The target is a winged helix-turn-helix transcriptional regulator from an unclassified Macrococcus.

Target sequence: MCPKFEQAVALLSHRWNGLIIYQLLECDKRFSELQQSIGISNKVLSERLKYLEQQKIIIKEVISVSPMNVIYQLTPKGQALAPVIDQIEMWSKEWLK

Starting minibinder: SIRREMRRYAREIRRALAEGRLDEAKRLAMYARARFSNAVERRFERGGVSPEERERLEEQKKALNRSRISSEEQRERFLRALEGIDLD

Backbone model:
């Protein structure tokens, strides 16, 4: 088993990581937009976004500071997951009820 | 070239939208964003990018990433952003 493949599967199989990436592939989003789209608690979403930022999958961009306005976006590493997520979605539509 | 590829994506997205194929248009937009993001990253890795060019390329990425194709208000902004991309 390739360790890098194992790491990728672990990242994508984590309860909320895939859904967050899926949402950000549509466009950059605010924290509240992610929360509403996924139905995830604020605490868990914060923890997942911090993890994804540590993995360099996303970045947090401060749009303004008065008032504080923050947006989350995919890095090039995160954007490279587009075909992977696309194939998961296509497979699910074909094979899952 | 990346410019030619992005203009091709714009044409295909417009065609898909005109034919009512929103899911296909959204997938094409996703692939276009990924392709451009990768191209910009490779350009930065080669080096020699002026601060002005870096800022321009970052703004072009933002224009694509902040507009969703599913929103009628934002889709023309997205398509114009694709058509305006210039990267060698």
């Amino acid at each position: 088993m390739c360790p890098k493949f194992e790491q990728a599967v672990a990242l994508l199989s984590h309860r909320w990581n895939g859904l967050i990436i899926y949402q950000l592939l549509e466009c950059d989003k605010r924290f509240s937009e992610l929360q509403q789209s996924i139905g995830i608690s604020n605490k868990v979403l914060s923890e997942r976004l911090k993890y994804l930022e540590q993995q360099k999958i996303i970045i947090k961009e401060v749009i303004s500071v008065s008032p504080m306005n923050v947006i989350y976006q995919l890095t090039p590493k995160g954007q490279a997951l587009a075909p992977v997520i696309d194939q998961i979605e296509m497979w699910s539509k074909e094979w899952l009820k | 070239s990346i410019r030619r590829e992005m203009r091709r994506y714009a044409r295909e997205i417009r065609r898909a939208l005109a034919e009512g194929r929103l899911d296909e248009a959204k997938r094409l937009a996703m692939y276009a964003r990924a392709r451009f993001s990768n191209a910009v990253e490779r350009r930065f890795e080669r080096g020699g990018v002026s601060p002005e060019e870096r800022e321009r390329l970052e703004e072009q990425k933002k224009a694509l990433n902040r507009s969703r194709i599913s929103s009628e208000e934002q889709r023309e902004r997205f398509l114009r952003a694709l058509e305006g991309i210039d990267l060698d």

All structures and binding outcomes here are computer predictions of the interface, not measurements.

## Candidate 1: E41→P, K62→R, N65→F

With E41→P, K62→R and N65→F, predicted binding is weaker than for the starting design, our first reference. In that design, binder E41 rests against target P76, K62 forms a salt bridge with target E61, and N65 hydrogen-bonds to target Q79 and, backbone to backbone, to D28. The candidate cannot be placed reliably, so its contacts are unknown. Proline may disturb binder helix 2, but its effect is not isolated.

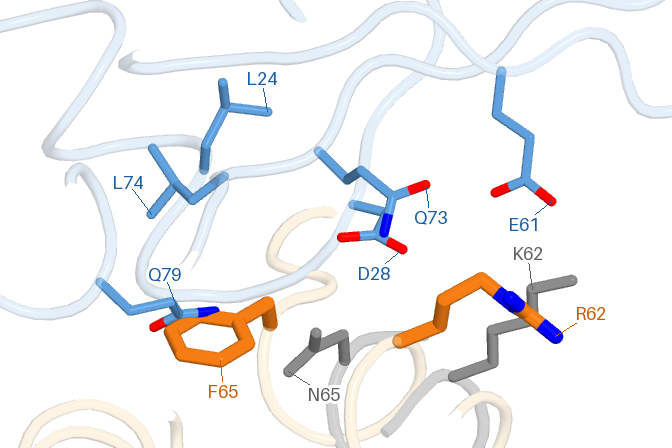
N65→F and K62→R overlaid on the reference pose, with old side chains gray, new ones orange, and target residues including D28, E61 and Q79 blue. Each close-up shows one of several predicted models, with close polar atoms joined by dashes; some don't hold up in repeat predictions, and the text doesn't count them.

## Candidate 2: E41→H, N65→R

E41→H and N65→R increase predicted affinity, and this candidate becomes the reference. Binder H41 lies against target P76, as the glutamate does. R65 keeps the backbone bond to target D28 and adds a salt bridge to it, a hydrogen bond to target Q73, and packing against both. A long, positive side chain plausibly suits this acidic, polar patch. Nearby, binder R66 gains contact with target I71, while K62 loses its pairing with target E61.

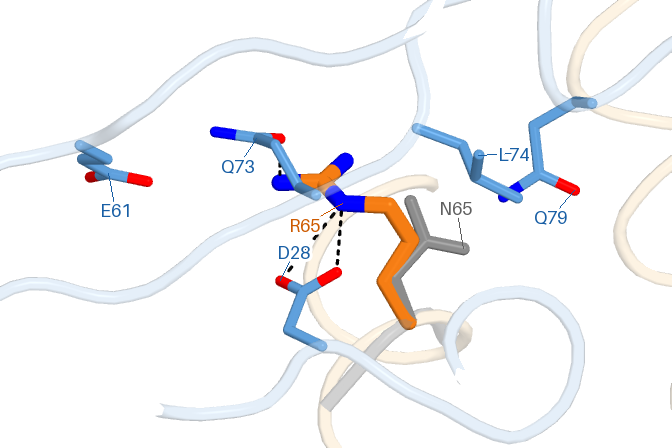
N65→R with target D28, Q73 and Q79.

## Candidate 3: Y31→F, R65→W

Combining Y31→F with R65→W is predicted to be strongly deleterious. No dependable pose emerges, so we reason from what is removed. Phenylalanine lacks the hydroxyl with which binder Y31 can hydrogen-bond to target D86, and tryptophan cannot replace the salt bridge from R65 to target D28.

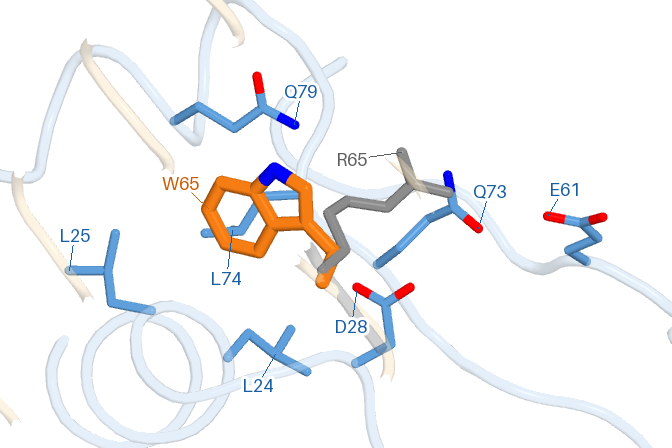
R65→W with target D28, E61, Q73 and Q79.

## Candidate 4: D23→Y, M30→K, R33→K

The candidate carrying D23→Y, M30→K and R33→K comes out behind in the prediction. Binder Y23 reaches target K93, whereas D23 has no stable partner in the current reference. However, M30 packs against target L25, A82 and D86, and K30 retains only L25. K33 keeps the hydrogen bond to the target backbone at E26 but loses that at L25, and binder R66 leaves target I71. Thinner packing may explain the decline.

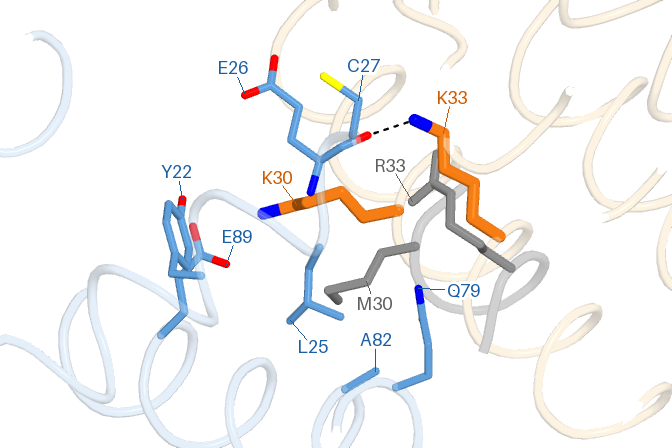
M30→K and R33→K with target L25, E26 and A82.

## Candidate 5: D23→Y, Y31→L, R33→K

When D23→Y and R33→K come with Y31→L, the modelled interface improves, and all three are carried forward. Binder Y23 now packs against target E89 and K93 and hydrogen-bonds to E89. L31 preserves the tyrosine's packing on target P83 and D86 without its hydrogen bond, which therefore seems dispensable. K33 again bonds only to the backbone of target E26, and binder R68 no longer sits near the like charge of target K29. Since this candidate differs from the previous one only at positions 30 and 31, the prediction prefers M30 with L31 to K30 with Y31.

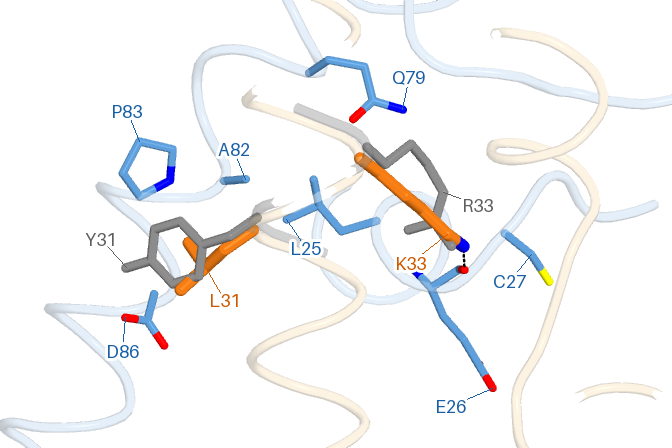
Y31→L and R33→K with target L25, E26, P83 and D86.

## Candidate 6: M30→Q, L31→M, S37→A

Predicted affinity decreases sharply with M30→Q, L31→M and S37→A. In the reference, these helix 2 residues all lie against the target: M30 on L25, A82 and D86, L31 on P83 and D86, and S37 on Q79. Changing their polarity and shape together may spoil that fit, though the new arrangement is too uncertain to inspect.

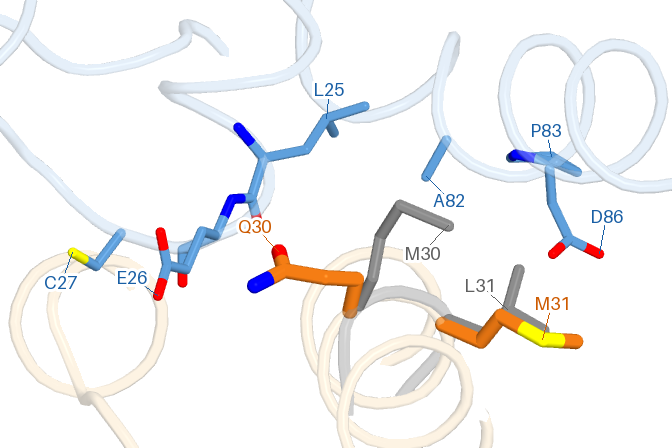
M30→Q and L31→M overlaid on the reference pose, with target L25, A82, P83 and D86.

## Candidate 7: N38→V, S67→T

The pair N38→V and S67→T is predicted to be neutral, so the reference stands. Unlike the asparagine, binder V38 packs against target Q79 and A80, while residue 67 only grazes the target in either form. Binder A34 gains contact with target Q79, and R68 pairs with target E26. L31 shifts from target P83 to A82, which binder M30 gives up. Added contacts evidently do not guarantee a better prediction.

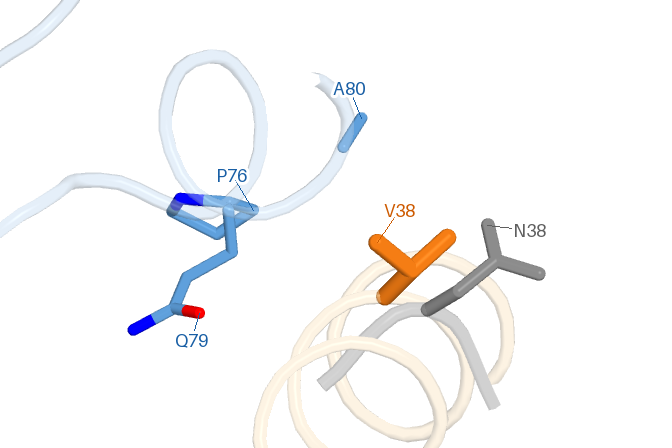
N38→V with target P76, Q79 and A80.

## Candidate 8: Y23→W, R66→M

With Y23→W and R66→M, the modelled interface deteriorates. Binder W23 extends its packing to target M90 but loses the hydrogen bond to E89. M66 still touches target D28, without the arginine's salt bridges to D28 and E61 or its contact with I71. The lost polar interactions probably outweigh the larger ring's packing.

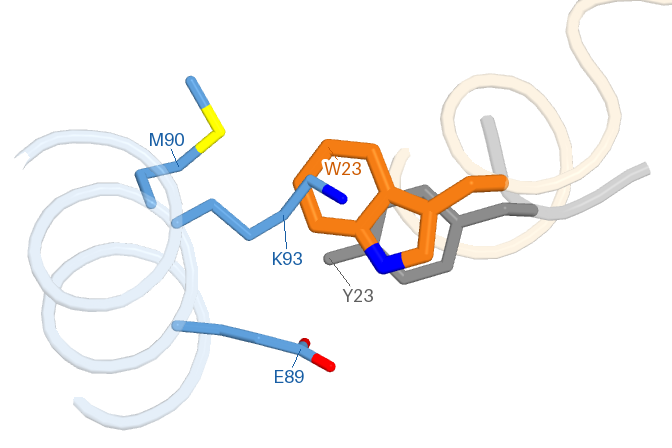
Y23→W with target E89, M90 and K93.

## Candidate 9: K33→N, R68→W

K33→N and R68→W make predicted binding much weaker, and the bound geometry is unresolved. Asparagine may be too short to reach the backbone of target E26 as binder K33 does. In the binder loop, R68 lies against target C27 and forms a salt bridge with target E33, which tryptophan cannot reproduce.

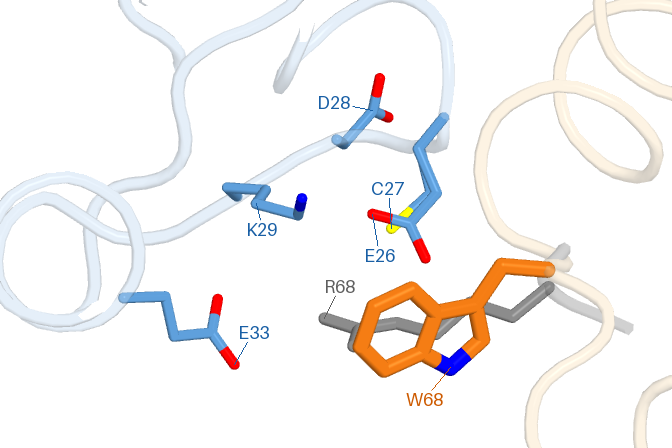
R68→W with target C27, K29 and E33.

## Candidate 10: R27→M, L31→N, K33→M

Together, R27→M, L31→N and K33→M come out far behind in the prediction. Without a trustworthy pose, chemistry offers the only clues. The methionines can supply neither the salt bridge from binder R27 to target D86 nor the hydrogen bond from K33 to target E26. Asparagine also puts a polar amide where L31 packs against target P83 and D86.

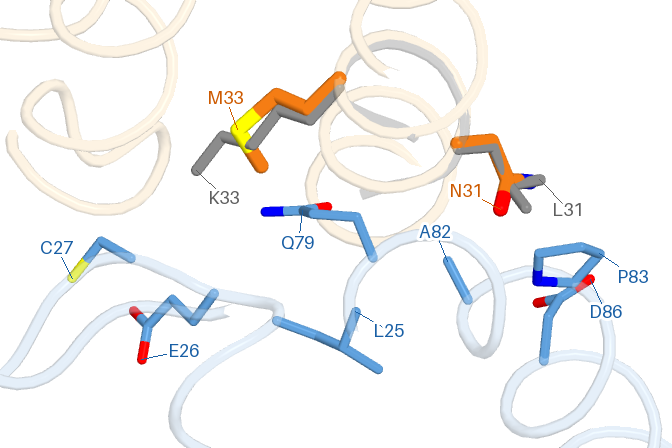
L31→N and K33→M overlaid on the reference pose, with target E26, P83 and D86.

## Candidate 11: L31→I, R68→M

The substitutions L31→I and R68→M greatly decrease predicted affinity, leaving the binder's placement uncertain. Isoleucine branches closer to the backbone than leucine and may fit less well against target P83 and D86. As in candidate 9, the charge that pairs binder R68 with target E33 is removed, although neither candidate tests that loss alone.

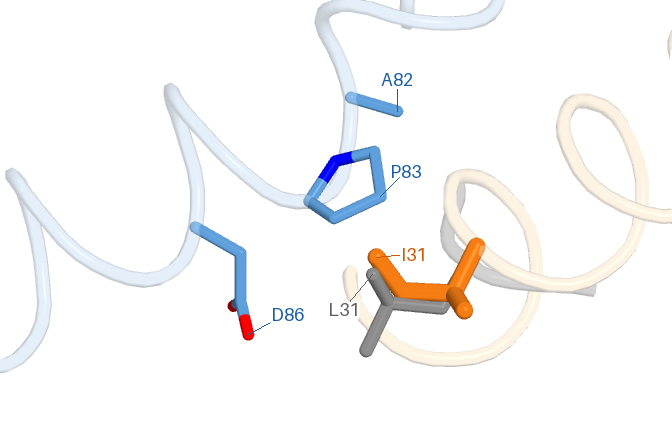
L31→I with target A82, P83 and D86.

## Candidate 12: M30→K, N38→V

With M30→K and N38→V, predicted binding is much stronger, and this candidate replaces candidate 5 as the reference. Binder K30 keeps the methionine's contact with target L25 and leaves A82 and D86. It instead packs on target E26, hydrogen-bonds to Y22 and forms a salt bridge with E89, using both its hydrocarbon stem and its charged tip. Binder V38 settles on target Q79 and A80, A34 meets Q79, and L31 moves from target P83 to A82.

Both substitutions appear earlier without a predicted gain, so context seems to matter. In candidate 4, beside Y31 and without V38, K30 makes neither polar bond. Here L31 may compensate by covering the spot that methionine vacates.

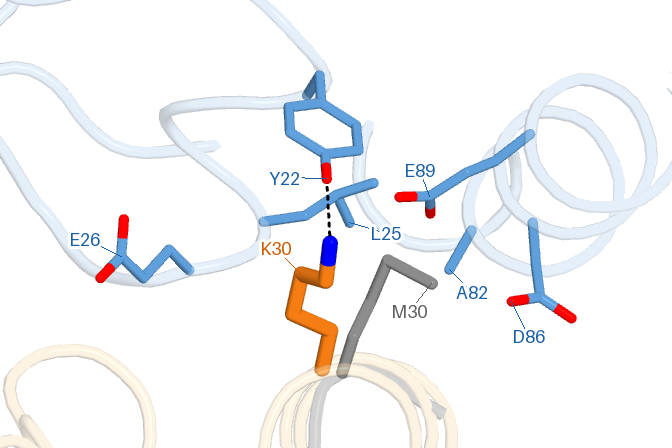
M30→K with target Y22, L25, E26 and E89.

## Candidate 13: R27→K, V38→E

R27→K with V38→E is predicted to be highly deleterious, and no reliable complex results. Binder R27 packs against target D86 and M90 and forms a salt bridge with D86; lysine keeps the charge but has less reach and no flat guanidinium group. Glutamate introduces a charge where V38 rests on target Q79 and A80. Either could be responsible.

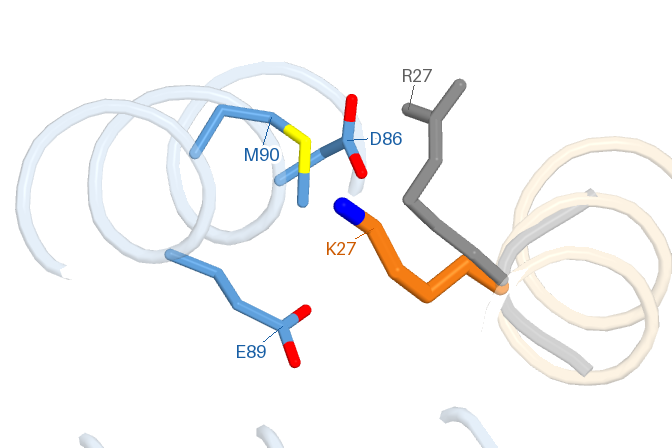
R27→K overlaid on the reference pose, with target D86, E89 and M90.

## Candidate 14: R46→A, R75→M

After R46→A and R75→M, predicted affinity is essentially unchanged, and neither is kept. These binder positions make no lasting contact with the target before or after, which fits the result. Elsewhere, binder I69 and S70 engage target E26, while K30 loses its hydrogen bond to target Y22.

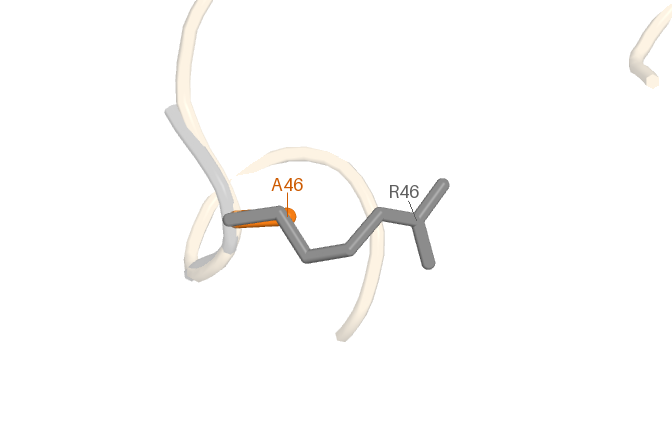
R46→A, with no target residue near enough to show.

## Candidate 15: K30→R, R65→F

The modelled interface deteriorates markedly with K30→R and R65→F. Binder R30 retains target L25 and the salt bridge to E89, but loses Y22 and E26. F65 keeps the backbone bond to target D28, yet trades the side-chain interactions with D28 and Q73 for packing on Q79, which binder V38 no longer touches. Regained contacts from L31 to target P83 and from K33 to the backbone of target L25 apparently do not compensate.

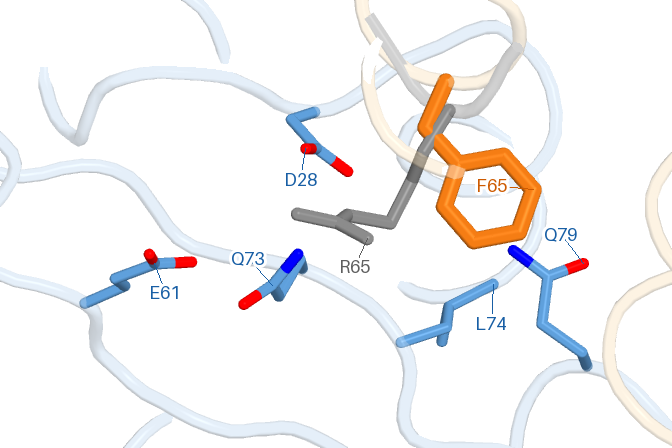
R65→F with target D28, Q73 and Q79.

## Candidate 16: S67→T, F78→Y, L87→F

Introducing S67→T, F78→Y and L87→F weakens predicted binding. Binder residue 67 still only brushes target E26 and C27, and residues 78 and 87 have no consistent target partner, so their own contacts do not explain the result. The effect may be indirect: binder K30 loses its bond to target Y22, V38 loses target Q79, and R68 shifts from target C27 to E26.

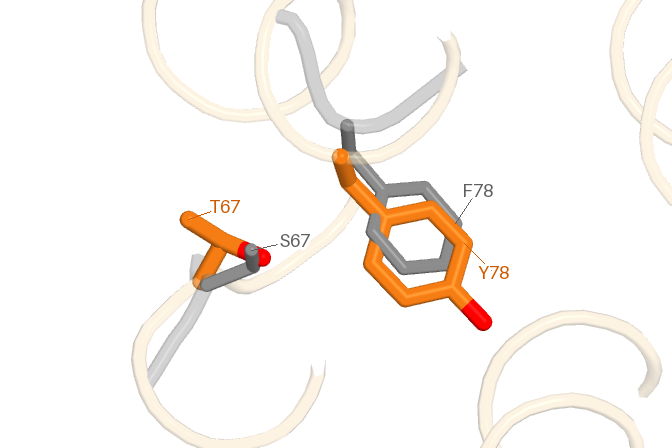
S67→T and F78→Y, with no target residue near enough to show.

## What the predictions favor

The best design overall is candidate 12, which comes out far ahead of the start in the prediction. It carries D23→Y, M30→K, Y31→L, R33→K, N38→V, E41→H and N65→R.

Final sequence: SIRREMRRYAREIRRALAEGRLYEAKRLAKLAKARFSVAVHRRFERGGVSPEERERLEEQKKALRRSRISSEEQRERFLRALEGIDLD

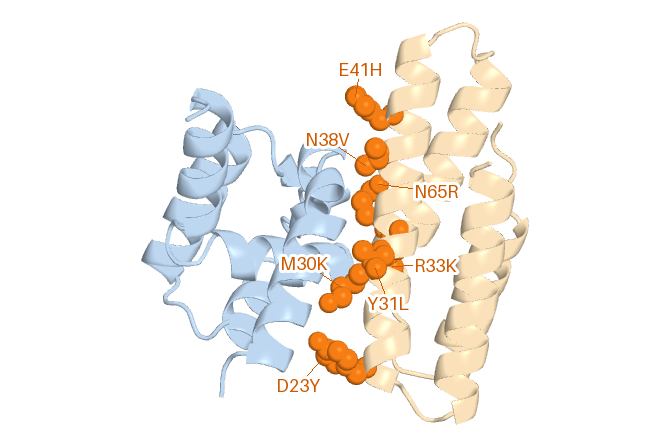
The final complex, with the target pale blue, the binder pale orange and side chains that differ from the start as orange spheres.

Along binder helix 2, the predictions favor side chains that donate hydrogen bonds to a largely acidic surface: Y23 to target E89, R27 to D86, K30 to Y22 alongside its salt bridge with E89, and K33 to the E26 backbone. The same helix supplies packing, with L31 on target A82 and D86, compact A34, S37 and V38 around target Q79, and H41 on target P76. In helix 3 and the following loop, arginines are favored: R65 for target D28 and Q73, R66 for D28 and E61, and R68 for C27 and E33.

The predictions argue against exchanging these arginines for aromatic or nonpolar residues, placing proline in helix 2, or putting asparagine at 31 or glutamate at 38. Even conservative substitutions such as R27→K, K30→R and L31→I occur in candidates with large predicted losses. Because every candidate combines substitutions, these preferences are inferences, and lysine at 30 is favored only in the company of L31 and V38. Overall, the modelled target prefers a closely packed helix supported by long, positive side chains that reach its acidic residues.